# Mutating a minibinder against regX3

On the sensory transduction protein regX3 from Bacillota, the surface covered by this binder centred on a helix bearing both charged and hydrophobic side chains, then spread onto neighbouring loops and strands. The binder was a 63-residue miniprotein with three helices.

Target sequence: MKELLSRVNALIRRAYGQTEDKQLSFGGIVINTATRTVTRNGEKVMLAQREFDLLVYLCRNRNTAIPKEKLLSEVWGAFSEVEPSTLTVHIRWLREKLEDDPASPKYIKTVWRLGYMLEVDE

Starting binder: SKYYELLRYLYDNYGDSPKFKKFLKKLAEFDDQIYADRGGYDSEERSEAFRALIAEAAKELLQ

Structure prediction before any mutation:
Amino acid sequence: MKELLSRVNALIRRAYGQTEDKQLSFGGIVINTATRTVTRNGEKVMLAQREFDLLVYLCRNRNTAIPKEKLLSEVWGAFSEVEPSTLTVHIRWLREKLEDDPASPKYIKTVWRLGYMLEVDE
Amino acid sequence: SKYYELLRYLYDNYGDSPKFKKFLKKLAEFDDQIYADRGGYDSEERSEAFRALIAEAAKELLQ
Repeated sequence: MKELLSRVNALIRRAYGQTEDKQLSFGGIVINTATRTVTRNGEKVMLAQREFDLLVYLCRNRNTAIPKEKLLSEVWGAFSEVEPSTLTVHIRWLREKLEDDPASPKYIKTVWRLGYMLEVDE
Repeated sequence: SKYYELLRYLYDNYGDSPKFKKFLKKLAEFDDQIYADRGGYDSEERSEAFRALIAEAAKELLQ
């Protein structure tokens, strides 16, 4: 019975999520939000939980500069006690894993005195 | 690169250290000044600066 209820809850969550894009992509990077998997040019990329959540948030707000405080609150939670510099480290880890050259990022851009943006040509 | 592995190691093992937190604030300021799309810095300059900052943090934390 508990497994059946768990399956019912999963189906409700899946039906409720049908109005949102379950697959996101940019360049050669494909993100499956249902399975929480990322591939880069067809190769699986392992992301930690907060790296994945940060990437998804940036991608859903692509081409929009997001303030650091908003990224912290949306990804780590509005009342979390996480150090603000945690964001910077996660951005650097995302660049290391996803950019051809993390020192010259093509997608995950720093926006001066504001925060970060996933920048893609559309 | 070995510097990103070192950053991960320092974060995992010294994340609560006041010295590491000060280093991360310096890294965040540096990222804003150097990695922002304002021109004037190329990939090698950014890479050298990153390596220098990580090496400094490691020197202070692992000694």

All structures and binding outcomes here were computed, and none was measured in an assay. A script chose the mutations, and each candidate was compared with the parent sequence, meaning the best design up to that point.

1. F30W enlarged the binder's Phe30, a helix 2 residue with no steady target contact. Put simply, F30W made the binder stick much less tightly in the prediction. No reliable bound arrangement emerged. Target contacts did not explain this, though the bigger ring may have disturbed the binder's own packing.

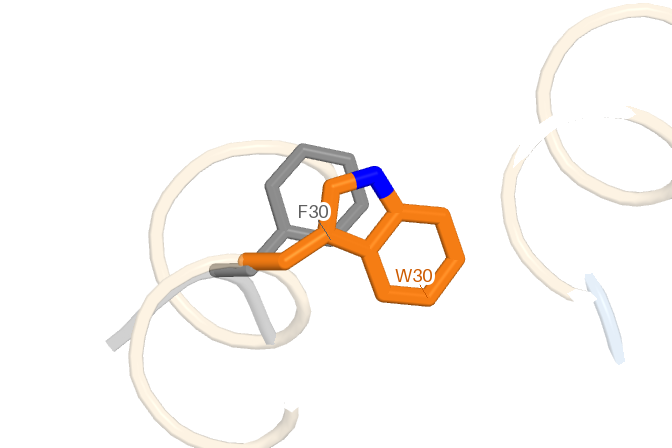
F30W, with the old side chain gray and the new one orange; target residues, blue in close-ups, were too distant to draw. Only one of the repeated predictions is pictured each time, with dashes for its possible hydrogen bonds; the text follows the consensus of the predictions, so the two can differ.

2. A28N replaced the binder's Ala28, which rested against the target's Thr88 from helix 2. The variant was predicted to leave the binder far less able to bind, and it could not be placed with confidence. A larger, polar amide probably fitted poorly where a methyl group had sat.

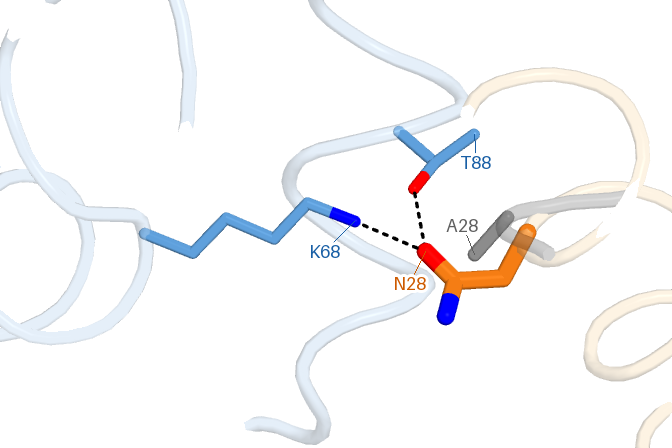
A28N beside target residues Lys68 and Thr88.

3. Y4E changed Tyr4 in the binder's first helix, whose ring lay against the target's Arg92, Glu96 and Pro102. The mutation rendered the modelled binder far less potent at binding than the parent sequence, with no dependable complex. Glutamate likely gave up the ring's broad packing surface while bringing a negative charge close to Glu96.

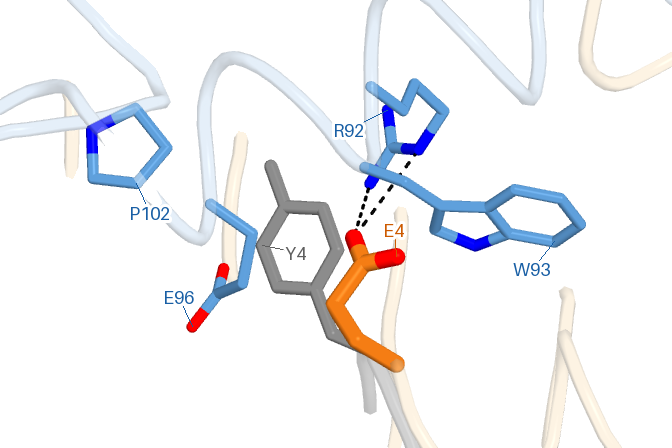
Y4E with target residues Arg92, Trp93, Glu96 and Pro102.

4. D42T altered Asp42, a binder loop residue that made no lasting contact with the target. With this mutation, the binder was expected to bind more strongly, and the candidate became the parent sequence. Thr42 made no lasting contact either, so the interface offered no explanation. A change in the loop's shape or charge was one possibility.

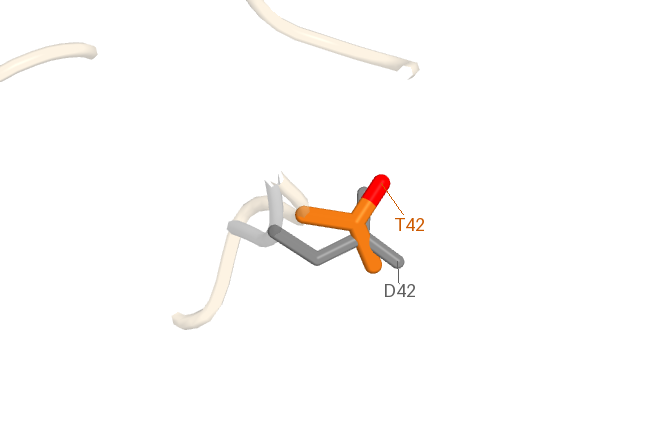
D42T, with no target residue near enough to draw.

5. Y35M/R38P changed the binder's Tyr35 in helix 2 and Arg38 in the following loop. Tyr35 had hydrogen-bonded to the target's Arg92 and packed against it and Ala103, while Arg38 had leaned on the target's Trp112. Put simply, the pair was predicted to make the binder stick far less tightly. No trustworthy complex formed, and this candidate alone could not show which mutation was responsible.

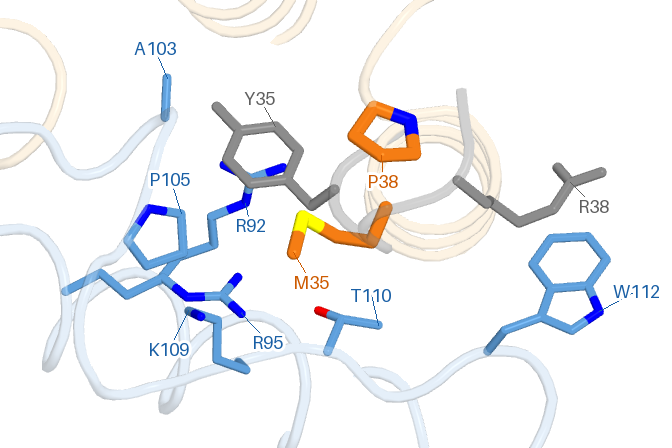
Y35M/R38P with target residues including Arg92, Ala103 and Trp112.

6. Y35F/S43T removed the hydroxyl from the binder's Tyr35, a hydrogen-bond partner of the target's Arg92. It also added a methyl to Ser43 in helix 3, which hydrogen-bonded to the target's Asp101. The variant was computed to be much less able to bind, and its position was uncertain. Either the missing hydroxyl or crowding by the branched threonine could have contributed.

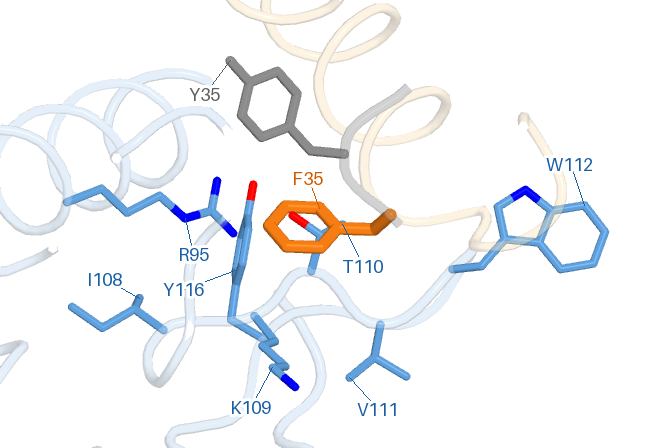
Y35F, laid onto the earlier design's pose, with target residues including Arg95, Thr110 and Tyr116.

7. A36G/D37G put glycines where the binder's second helix ran into a loop. Ala36 had packed against the target's Thr110 and Trp112, and Asp37 had only grazed its Lys109 and Thr110. The pair rendered the binder more potent in predicted binding and was carried forward. Both glycines merely brushed the target, but the binder's Tyr35 gained packing against the target's Pro105, while its Arg38 lost contact with Trp112. Glycine permits backbone angles that other residues resist, so one or both mutations may have let Tyr35 settle more closely.

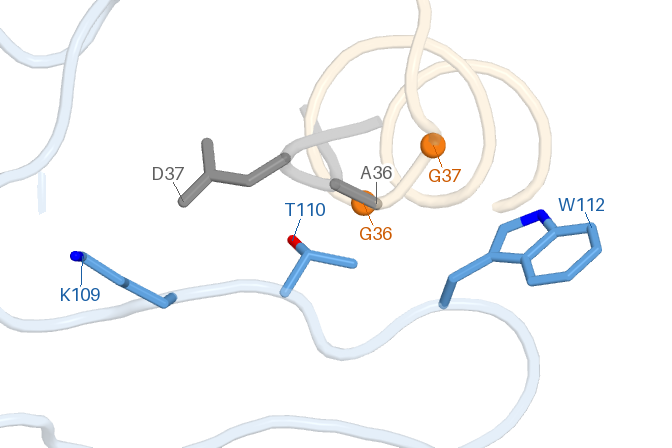
A36G/D37G near target residues Lys109, Thr110 and Trp112.

8. Y35M alone replaced the binder's Tyr35, which now touched the target's Arg92, Ala103 and Pro105 and still hydrogen-bonded to Arg92. So edited, the binder was expected to bind much less strongly, and no convincing bound structure appeared. Flexible methionine probably could not stand in for a flat ring tipped with a hydroxyl.

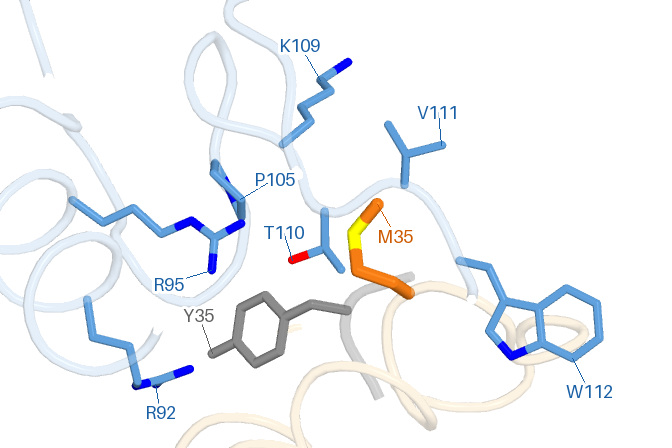
Y35M, laid onto the earlier design's pose, with target residues including Arg92, Arg95 and Pro105.

9. L7F/Y35V enlarged the binder's Leu7, which met the target's Val89 from helix 1, and shortened Tyr35, the partner of the target's Arg92, Ala103 and Pro105. Put simply, the modelled binder stuck far less tightly, without a well-defined placement. Phenylalanine may have crowded Val89, or valine may have fallen short of the tyrosine's partners, but the effects could not be separated.

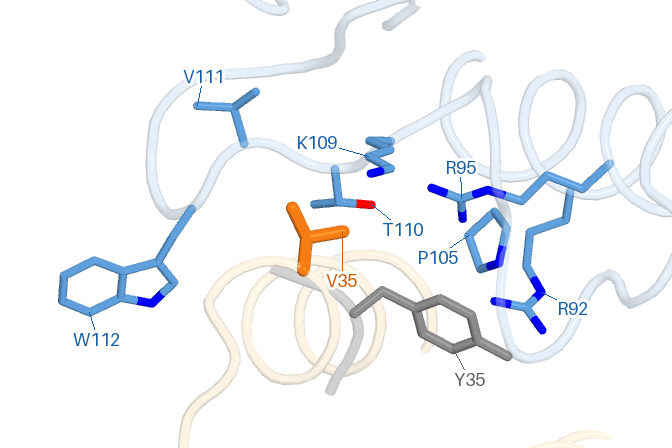
Y35V, laid onto the earlier design's pose, with target residues including Arg92, Arg95 and Pro105.

10. R8E/L24K reversed the charge of the binder's Arg8 in helix 1, which formed a salt bridge with the target's Glu51 and lay against Trp93, close to the like-charged Lys97. It also put a charge at the binder's Leu24 in helix 2, which touched the target's Ser85. The variant was predicted to be far less able to bind and gave no reliable complex. Repulsion from Glu51 and the cost of partly burying a lysine were both plausible causes.

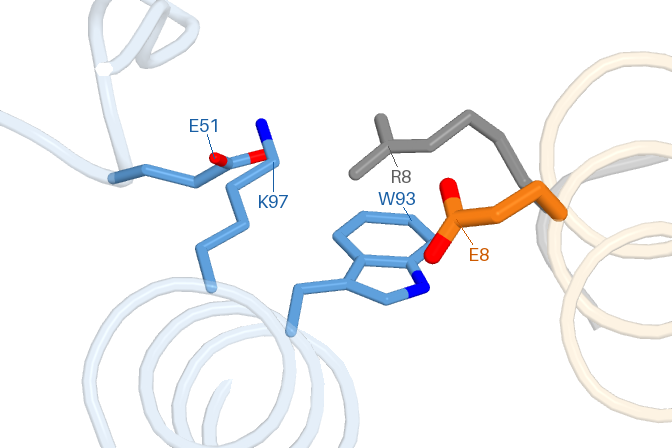
R8E, laid onto the earlier design's pose, with target residues Glu51, Trp93 and Lys97.

11. R38P changed the binder's loop residue Arg38, which had no steady target contact in this parent sequence. The mutation rendered the binder more potent in computed binding and was kept. Pro38 packed against the target's Trp112, restoring a contact at this position. Proline rings often sit well on aromatic faces, and this one may also have steadied the glycine-rich loop. Together with candidate 8, this pointed to Y35M as the likelier problem in candidate 5, although the parent sequences differed.

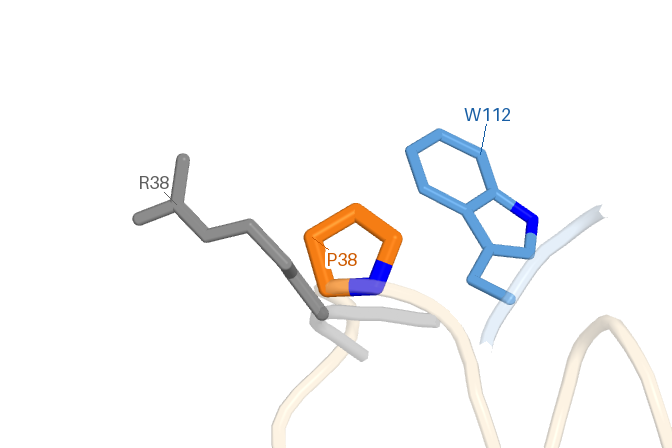
R38P beside the target's Trp112.

12. D32I replaced Asp32 in the binder's second helix, which hydrogen-bonded to the backbone of the target's Arg113. With isoleucine there, the binder was expected to bind much less strongly, and its placement was unresolved. A hydrocarbon side chain cannot accept a hydrogen bond, so the target's backbone was probably left without its partner.

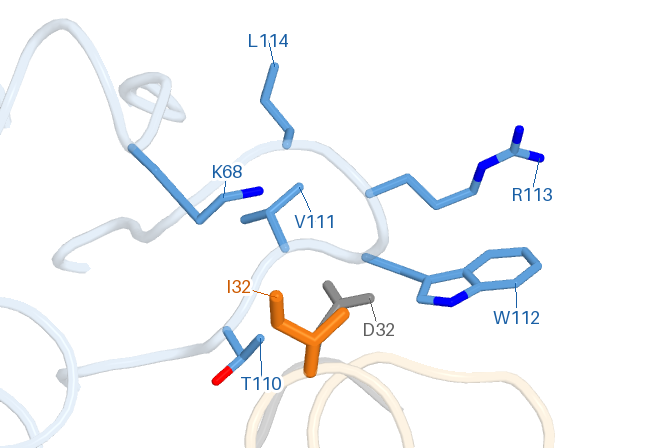
D32I with target residues including Trp112, Arg113 and Leu114.

13. Y35M/R46K exchanged the binder's Tyr35, which sat against the target's Arg92, Ala103 and Pro105. It also changed Arg46 in helix 3, which packed against Ala103 and hydrogen-bonded to its backbone. Put simply, the pair was predicted to make the binder stick less tightly. Met35 still touched Ala103 and Pro105 but not Arg92, and Lys46 kept the packing without the hydrogen bond. Elsewhere, the binder's Tyr4 traded the target's Arg92 for Trp93 and its Leu7 left Val89, while its Leu27 and Asp31 gained packing against Thr88 and Tyr116, respectively. The losses, especially around Arg92, seemed to outweigh those gains.

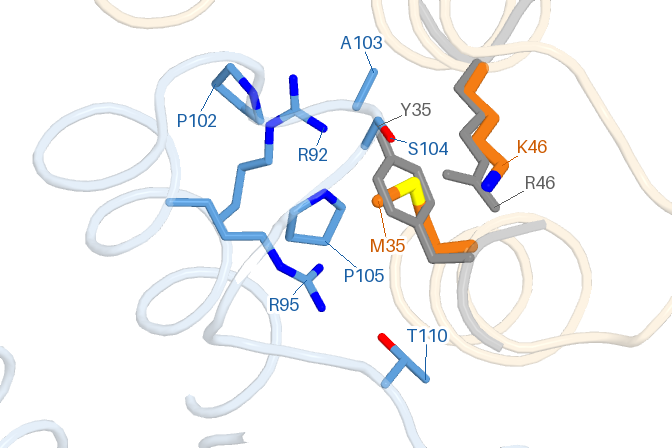
Y35M/R46K with target residues including Arg92, Ala103 and Pro105.

14. S43Y placed a large ring at the binder's Ser43, which hydrogen-bonded to the target's Asp101 and touched Ala103. The variant was computed to leave the binder far less able to bind. Tyr43 kept the Ala103 contact but lost the hydrogen bond, and the binder's Leu7 came away from the target's Val89. That change on another helix suggested that the ring's bulk had shifted the binder.

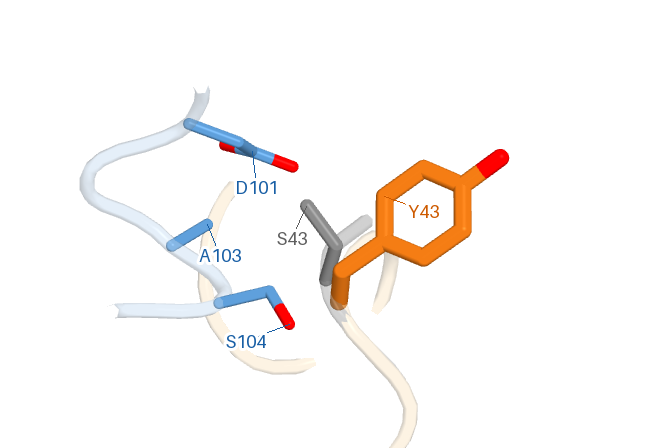
S43Y with target residues Asp101, Ala103 and Ser104.

15. S43P put proline in place of the same binder serine, beside the target's Asp101 and Ala103. The mutation left predicted binding about as potent as that of the parent sequence, which was retained. Pro43 lost the hydrogen bond but nestled against the target's Ala103 and Ser104. Compact packing could apparently replace that bond, making size the likelier trouble with tyrosine.

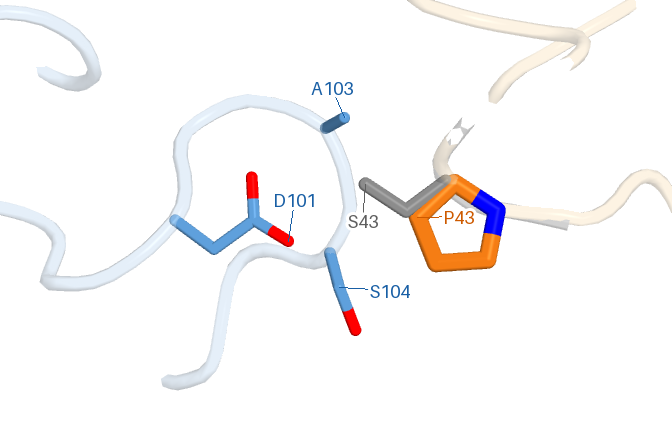
S43P with target residues Asp101, Ala103 and Ser104.

16. F30W was applied to the current parent sequence, in which the binder's Phe30 just skimmed the target's Arg92. Edited this way, the binder was expected to bind less strongly. Trp30 did pack against Arg92, so the contacts did not explain the loss. As in candidate 1, accommodating the larger ring may have strained the binder's packing.

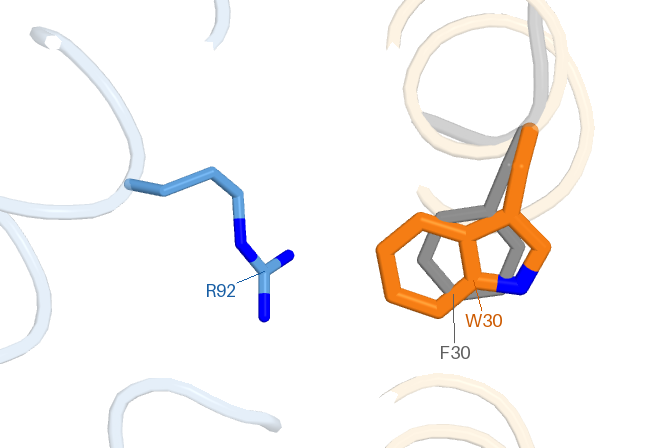
F30W beside the target's Arg92.

The best design was candidate 11, which carried A36G/D37G/R38P/D42T and was predicted to bind far better than the starting binder. All its mutations lay at the end of helix 2 or in the loop that followed.

Final binder: SKYYELLRYLYDNYGDSPKFKKFLKKLAEFDDQIYGGPGGYTSEERSEAFRALIAEAAKELLQ

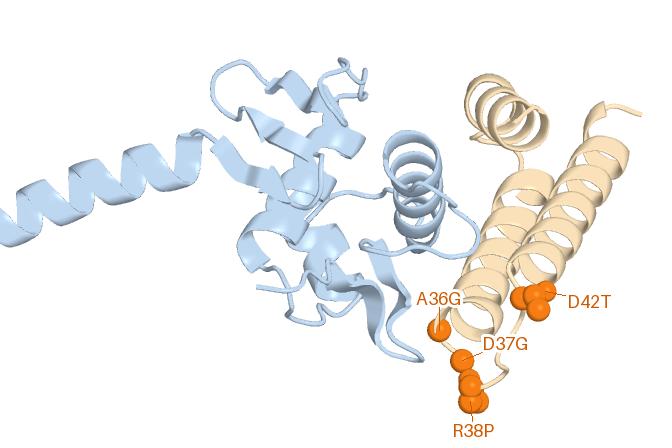
The final complex, with the target pale blue, the binder pale orange and the side chains that differ from the start as orange spheres.

The predictions favored a binder that surrounded the target's Arg92. The binder's Tyr4 and Tyr35 offered it packing and hydrogen bonds, and every candidate that replaced either fared worse. Leu27, Phe50 and Asp31 completed that cluster, with Asp31 forming salt bridges to the target's Arg92 and Arg95, although these positions were never mutated.

Around this centre, the predictions favored a small Ala28 against the target's Thr88, a hydrogen-bonding Asp32 at the backbone of its Arg113, and a compact serine or proline at binder position 43. Between helices 2 and 3, they preferred the Gly36 and Gly37 pair, Thr42, and Pro38 against the target's Trp112. The binder's hydrophobic Leu7 and Leu24 and charged Arg8 and Arg46 also looked worth keeping, though each was changed only alongside another residue. The changes to avoid were extra bulk at binder positions 28, 30 and 43, a hydrophobic replacement for Asp32, and the loss of either tyrosine beside the target's Arg92.